# Shaping a minibinder against prefoldin subunit 5-like

The target is a metazoan prefoldin subunit 5-like protein, possibly one domain of it. The site spans helices, strands and connecting loops, and an 86-residue minibinder lies across it, pairing its first strand with a target strand. Every structure and effect described here is computed, not measured.

Target sequence: MEIDLSTLSFPQLNSIKCQLDQEVQFLASSMSKLKAVQQKFVASKESVTKLSSDCSGKEVMIPLTSSMYVPGRFASSATKVLVDIGTGYFVEKTFDEACAYFDRKIEFLTKQLEEIQVPLIAKSKNRDAVANMIQIRVQQLAAAQAQLKGKN

Starting binder: MSLSELAIKFLRRYHKNIKDLIIVEPEVESKDIEGYLVAFVTDDDGNKYKYVIARLKNGKLKVIELDKDGNVVEVLDDDEVKKILQ

Predicted structure:
Amino acid sequence: MEIDLSTLSFPQLNSIKCQLDQEVQFLASSMSKLKAVQQKFVASKESVTKLSSDCSGKEVMIPLTSSMYVPGRFASSATKVLVDIGTGYFVEKTFDEACAYFDRKIEFLTKQLEEIQVPLIAKSKNRDAVANMIQIRVQQLAAAQAQLKGKN
Amino acid sequence: MSLSELAIKFLRRYHKNIKDLIIVEPEVESKDIEGYLVAFVTDDDGNKYKYVIARLKNGKLKVIELDKDGNVVEVLDDDEVKKILQ
């Protein structure tokens, strides 16, 4: 339902703008938090992917101190990835299973972010319309005051 | 206790807070190392840490912190690691 802003008092317009400012801030903050969680899964996938390439069966030098390294060889086919499923409980996954898990989480969060973006855009437009009407009312008041001065 | 269980226990005690923890445990062939894993830690402030946690063939543990370039930042020997696990 669209409210005719031209019929509202100056205090009513300010009250509506304050409420919309708060709602916009809440939705923007919620998006920021979900984006941070999504970036965690992106970073997790990148870390696991890089390590997967290092587990190619090549001989590598493993650090034991800043100046002492020992040779070792890793078998990628037997690598275990332990992932916290959000409860502090870890689940064993292969490299491919871990990447698929991260991809599913990234996709889910993309959908959640898209759902929040719709009301955020709508409320931002309403807030801008109310702010514009407030400015119009301020200029109307200034013009009326100038007319009264002009009579004397 | 498996090396991964030791690593989780150690890291939860070594860090005040952990936001995220990922452990990668490859099979290792080495004359010096019996078990090996890499742990990626993110704390509540968003700081990122990388650890190598190893069990040597003599039964001793090592925890090695690496920087983003792979350079050794700090090494905890067996005594230090077992003290924290205590």
């Amino acid at each position: 339902m669209e409210i005719d802003l031209s019929t509202l008092s100056f205090p009513q317009l300010n009250s509506i703008k304050c409420q919309l400012d708060q709602e916009v801030q809440f939705l923007a903050s919620s998006m920021s938090k979900l984006k941070a969680v999504q970036q965690k899964f992106v970073a997790s996938k990148e870390s696991v992917t890089k390590l997967s390439s290092d587990c190619s069966g090549k001989e590598v030098m493993i650090p034991l101190t800043s100046s002492m390294y020992v040779p070792g060889r890793f078998a990628s086919s037997a690598t275990k990835v332990l992932v916290d499923i959000g409860t502090g409980y870890f689940v064993e996954k292969t490299f491919d299973e871990a990447c698929a898990y991260f991809d599913r989480k990234i996709e889910f969060l993309t959908k959640q972010l898209e759902e929040i973006q719709v009301p955020l855009i709508a409320k931002s437009k309403n807030r801008d319309a109310v702010a514009n009407m407030i400015q119009i009312r301020v200029q109307q008041l200034a013009a009326a005051q100038a007319q009264l001065k002009g009579k004397n | 206790m498996s090396l991964s269980e030791l690593a989780i226990k150690f890291l939860r005690r070594y860090h005040k807070n952990i936001k995220d923890l990922i452990i990668v445990e490859p099979e290792v062939e080495s004359k010096d190392i019996e078990g090996y894993l890499v742990a990626f830690v993110t704390d509540d402030d968003g700081n990122k840490y990388k650890y190598v946690i190893a069990r040597l063939k003599n039964g001793k543990l090592k925890v090695i912190e690496l920087d983003k370039d792979g350079n050794v930042v700090e090494v905890l020997d067996d005594d230090e690691v077992k003290k924290i696990l205590q």

Each mutant is built on, and compared with, the best design so far, called the parent sequence.

## 1. Binder positions 23 and 72

With arginine in place of Ile23 and phenylalanine in place of Val72, predicted affinity stands far below the parent's. Ile23, on the first strand, normally shares a backbone hydrogen bond with target Leu82 and packs against it, while loop residue Val72 meets target Pro63, Thr65 and Ser66. The mutant yields no reliable pose; charge or bulk could be responsible.

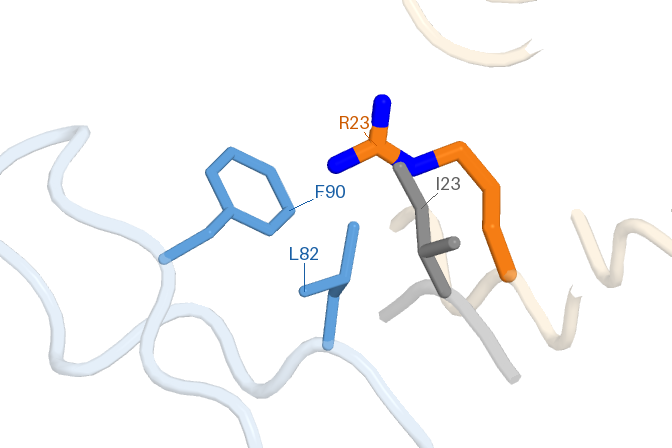
Arginine replacing Ile23 near target Leu82 and Phe90, with the old side chain gray, the new orange and target residues blue. Only one of the repeated predictions is pictured each time, with dashes for its possible hydrogen bonds; only those that persist from model to model count as bonds in the text.

## 2. Binder positions 40 and 62

Leucine in place of Phe40 and aspartate in place of Lys62 leave the predicted hold much looser. In the parent, Phe40 on the second strand covers target Ser47 and Leu51, and Lys62 on the fourth grazes target Leu64 and Thr65. With no dependable model, lost aromatic surface and reversed charge both remain suspects.

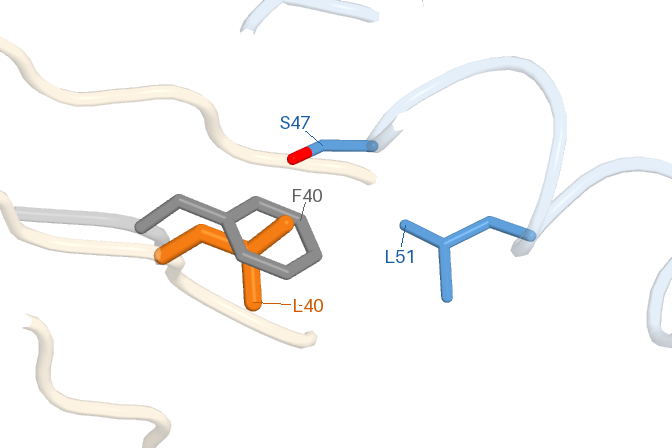
Leucine replacing Phe40 near target Ser47 and Leu51.

## 3. Binder positions 40 and 72

Introducing methionine in place of Phe40 and tyrosine in place of Val72 greatly loosens the modelled grip. Again the pose is uncertain. Position 40 may need its flat ring, or position 72 may lack room for one.

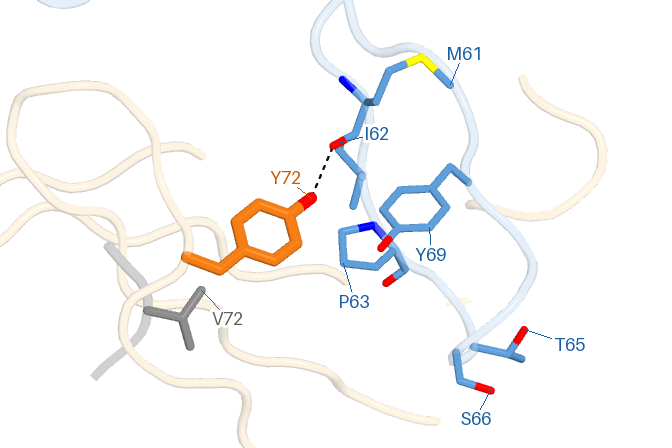
Tyrosine replacing Val72 near target Pro63, Thr65, Ser66 and Tyr69.

## 4. Binder positions 25 and 32

Aspartate in place of Glu25 and serine in place of Asp32 presumably make an inferior binder. Position 25 keeps its backbone bond to target Lys80, and loop position 32 still touches target Val70. Elsewhere, binder Val24 loses target Phe95 and binder Ile64 loses target Leu64, suggesting an indirect cost in hydrophobic packing.

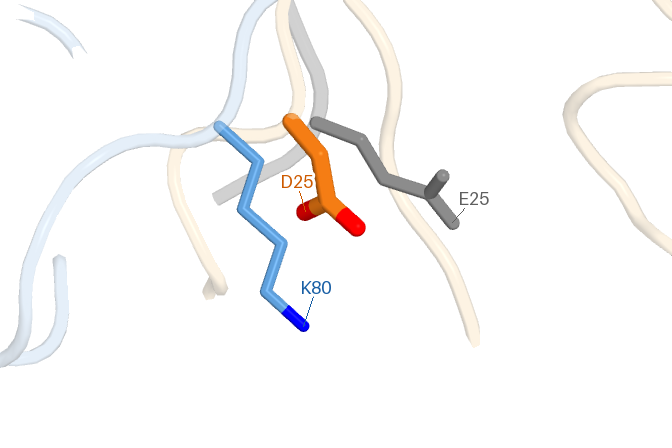
Aspartate replacing Glu25 beside target Lys80.

## 5. Binder positions 23 and 28

The predicted effect of glutamine in place of Ile23 and glutamate in place of Val28 is strongly negative. No trustworthy pose emerges. The original side chains rest on target Leu82 and Phe74 respectively, greasy partners that probably suit polar groups poorly.

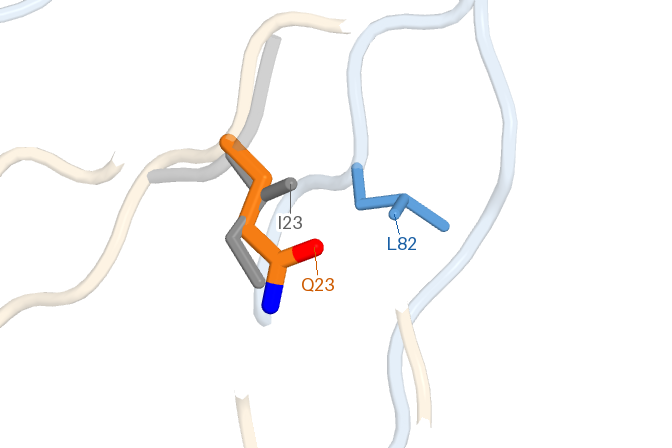
Glutamine replacing Ile23 near target Leu82, with the mutant overlaid on the parent's pose.

## 6. Binder positions 4 and 29

With arginine in place of Ser4 and glutamine in place of Glu29, computed affinity falls far below the parent's. The mutant cannot be placed with confidence. Ser4, in the first helix, only brushes target Leu82, and loop residue Glu29 bonds to target Arg73 through the backbone, so the old contacts explain little.

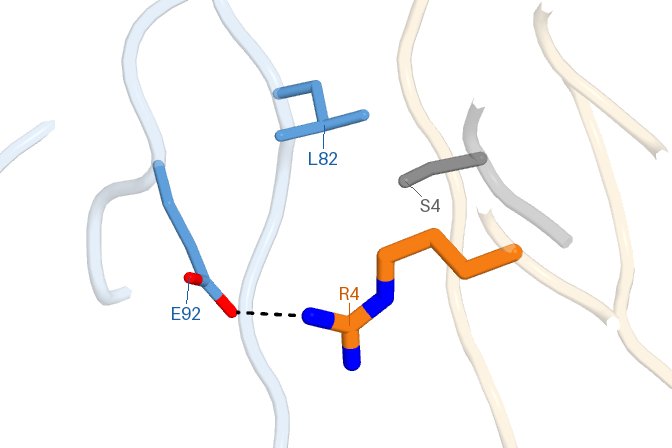
Arginine replacing Ser4 near target Leu82 and Glu92.

## 7. Binder positions 30 and 32

Tyrosine in place of Ser30 and phenylalanine in place of Asp32 leave the modelled hold far weaker, without a convincing pose. Ser30 normally hydrogen-bonds to the backbone of target Pro71, and Asp32 touches target Val70. Two rings may overcrowd this loop.

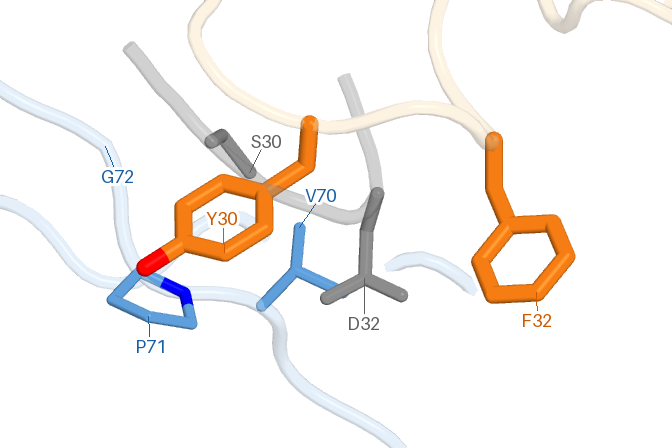
Tyrosine and phenylalanine replacing Ser30 and Asp32 near target Val70, Pro71 and Gly72.

## 8. Binder positions 38 and 75

Adding leucine in place of Val38 and phenylalanine in place of Val75 loosens the predicted grip. Although larger, Leu38 on the second strand makes less contact with target Leu51. Phe75, on the fifth, still meets target Thr65. Binder Glu25 gains a salt bridge to target Lys80, but binder Pro26 and Phe40 lose target Cys55 and Ser47, so the fit against the helices apparently suffers.

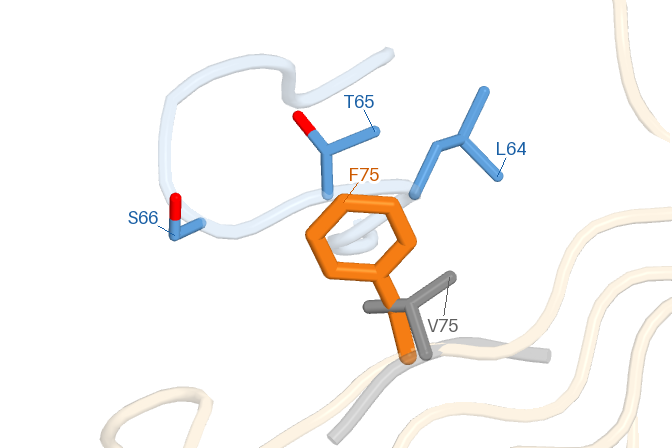
Phenylalanine replacing Val75 near target Leu64, Thr65 and Ser66.

## 9. Binder positions 62 and 64

Arginine in place of Lys62 and valine in place of Ile64 are expected to make a superior binder. Where lysine only grazed target Leu64, arginine packs against it and hydrogen-bonds to its backbone. Binder Val64 keeps target Leu64 and adds target Pro63, which binder Val52 now reaches too. The fourth strand seems better seated, and binder Glu25 also forms a salt bridge with target Lys80. This mutant becomes the parent sequence.

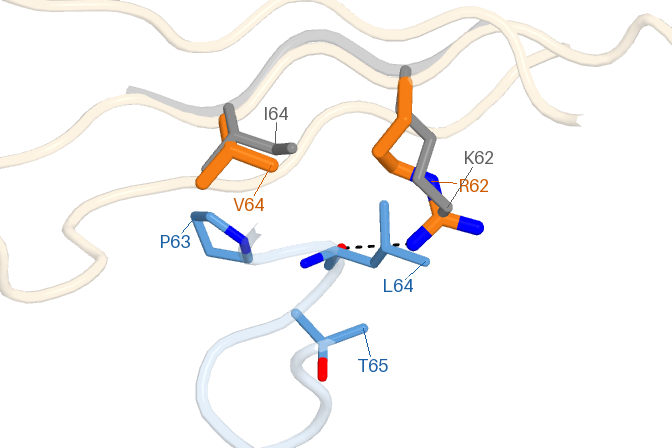
Arginine and valine replacing Lys62 and Ile64 near target Pro63, Leu64 and Thr65.

## 10. Binder positions 21 and 75

The computed effect of methionine in place of Leu21 and serine in place of Val75 is positive. Their partners remain target Phe90 and Thr65 respectively, and binder Arg62 actually loses its hydrogen bond, so the contacts do not clearly explain the gain. Flexible methionine, on the first strand, may fit the ring better. Both changes carry forward.

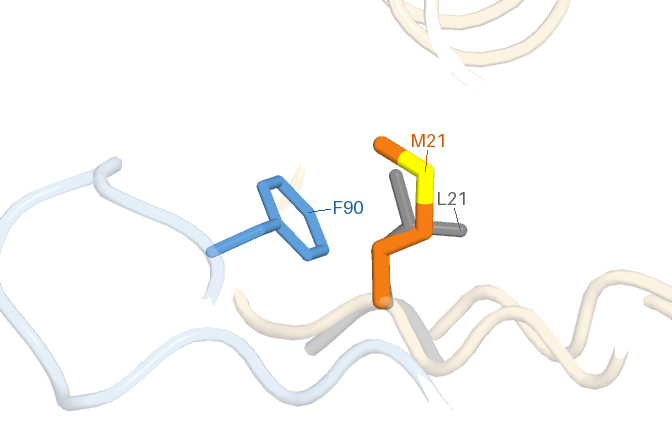
Methionine replacing Leu21 beside target Phe90.

## 11. Binder positions 32 and 42

With glutamate in place of Asp32 and phenylalanine in place of Thr42, predicted affinity stands above the parent's. Glu32 keeps the charge and the contact with target Val70. Thr42, on the second strand, had no lasting partner, whereas phenylalanine lies against target Lys40, Ala43 and Ser44, plausibly burying more helical surface. Binder Ile22 also gains target Phe102, and binder Lys48 hydrogen-bonds to target Ser47. Both changes join the parent sequence.

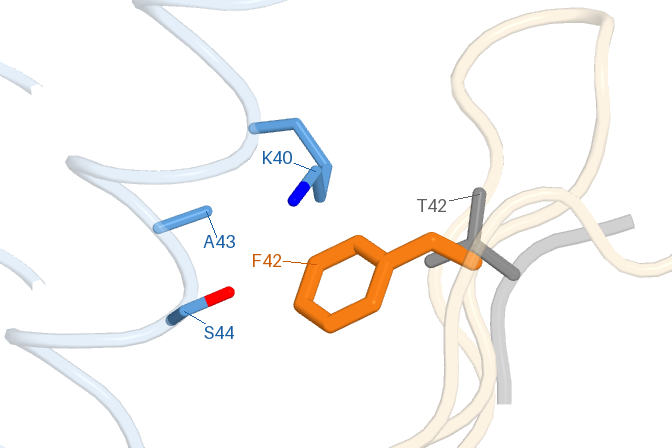
Phenylalanine replacing Thr42 against target Lys40, Ala43 and Ser44.

## 12. Binder positions 25 and 33

Valine in place of Glu25 and valine in place of Ile33 leave the predicted hold about as it was. The backbone bond from position 25 to target Lys80 survives, and its charge seems dispensable. The shorter loop residue Val33 keeps target Ile62 but loses target Val70. The parent stays.

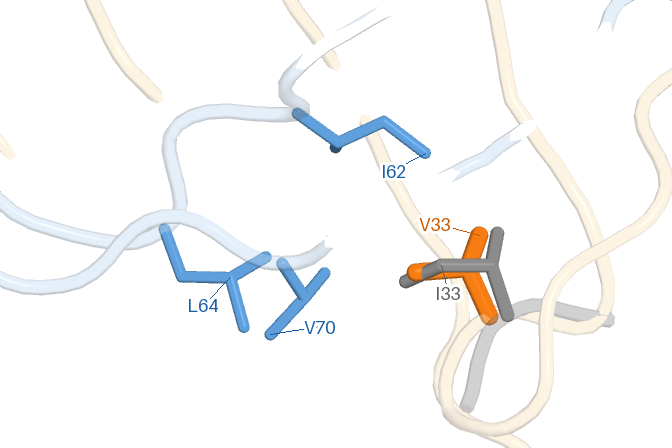
Valine replacing Ile33 near target Ile62, Leu64 and Val70.

## 13. Binder positions 20 and 23

Putting methionine in place of Asp20 and valine in place of Ile23 sharply weakens the modelled grip. The pose shifts: position 20 trades its salt bridge with target Lys40 for packing on target Ser44, Val48, Val81 and Phe102. Val23 bonds to the backbone of target Lys80 instead of Leu82, suggesting that the strand slips out of register.

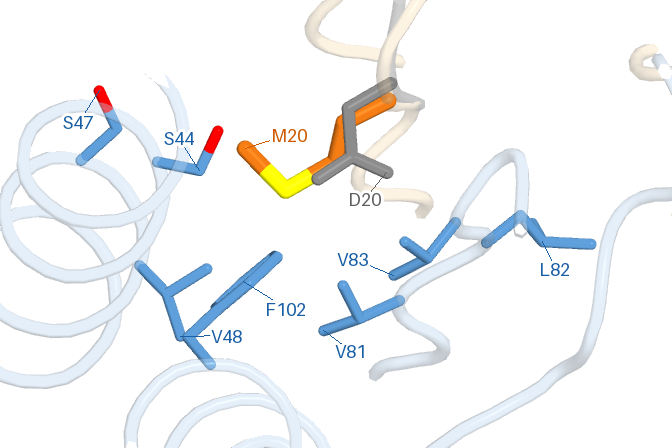
Methionine replacing Asp20 near target Ser44, Val48, Val81 and Phe102, with the old binder overlaid on the new pose.

## 14. Binder positions 23 and 30

Tyrosine in place of Ile23 and alanine in place of Ser30 presumably make a far poorer binder. Tyr23 keeps target Leu82 and adds Phe90, but Ala30 lacks the hydroxyl to bond with target Pro71. Binder Lys48 and Val52 also lose target Ser47 and Pro63. Either the missing hydrogen bond or the bulkier ring could be responsible.

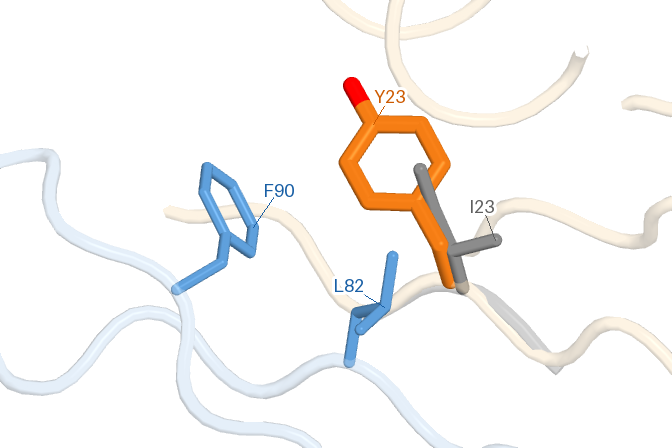
Tyrosine replacing Ile23 near target Leu82 and Phe90.

## 15. Binder positions 23 and 62

The predicted effect of methionine in place of Ile23 and leucine in place of Arg62 is roughly neutral. Met23 keeps target Leu82 and reaches Phe90, while Leu62 still packs on target Leu64. Nearby contacts with target Pro63 and Leu64 reshuffle, with gains and losses perhaps cancelling. Neither change is kept.

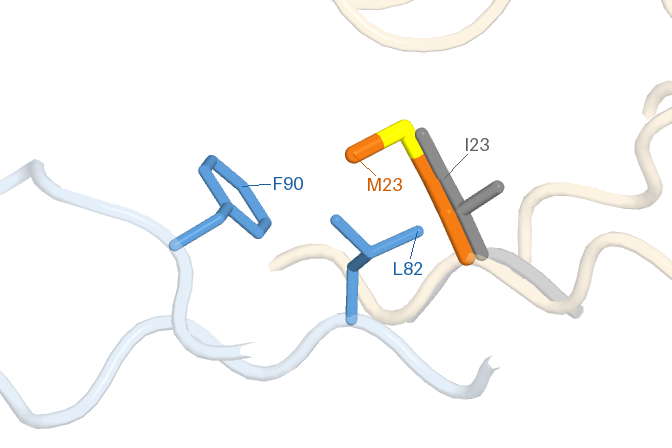
Methionine replacing Ile23 near target Leu82 and Phe90.

## 16. Binder positions 20 and 40

With glutamate in place of Asp20 and threonine in place of Phe40, modelled affinity stands far below the parent's. Glu20 preserves the salt bridge to target Lys40. Thr40 hydrogen-bonds to target Ser47 but no longer covers Leu51, and binder Val24, Pro26 and Tyr36 lose target Phe95, Cys55 and Phe74 respectively. Removing the ring plausibly loosens this hydrophobic cluster.

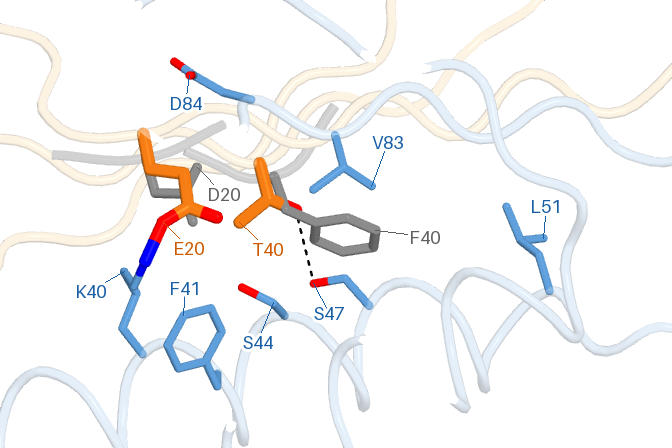
Glutamate and threonine replacing Asp20 and Phe40 near target Lys40, Ser44, Ser47, Leu51 and Asp84.

## What this target wants

The best design is mutant 11, predicted to bind far better than the start. It carries Met21, Glu32, Phe42, Arg62, Val64 and Ser75.

Final binder: MSLSELAIKFLRRYHKNIKDMIIVEPEVESKEIEGYLVAFVFDDDGNKYKYVIARLKNGKLRVVELDKDGNVVESLDDDEVKKILQ

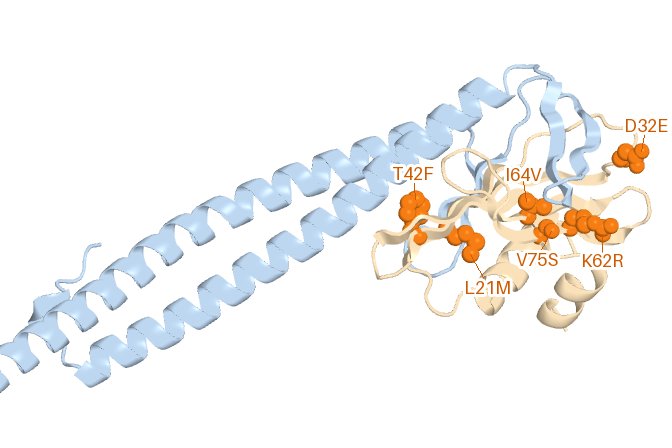
The final complex, with the target pale blue, the binder pale orange and changed side chains as orange spheres.

Changes came in pairs, so individual preferences are inferences. The predictions favor keeping the backbone pairing along binder residues 23 to 29, with isoleucine or methionine at 23 against target Leu82. Asp20 facing target Lys40 and Ser30 bonded to target Pro71 appear worth preserving.

They also favor hydrophobic coverage: binder Val24, Val38 and Phe40 around target Leu51, Phe42 along the same helix, Met21 on target Phe90, and Val28 and Tyr36 on target Phe74. Near target Pro63 to Ser66, they favor arginine or leucine at binder position 62 and small side chains at 64, 72 and 75. Position 32 fares best acidic.

Substitutions to avoid, on these predictions, are any that remove the ring at binder position 40, put polar groups at 23, or add aromatic bulk at 30, 32, 72 or 75.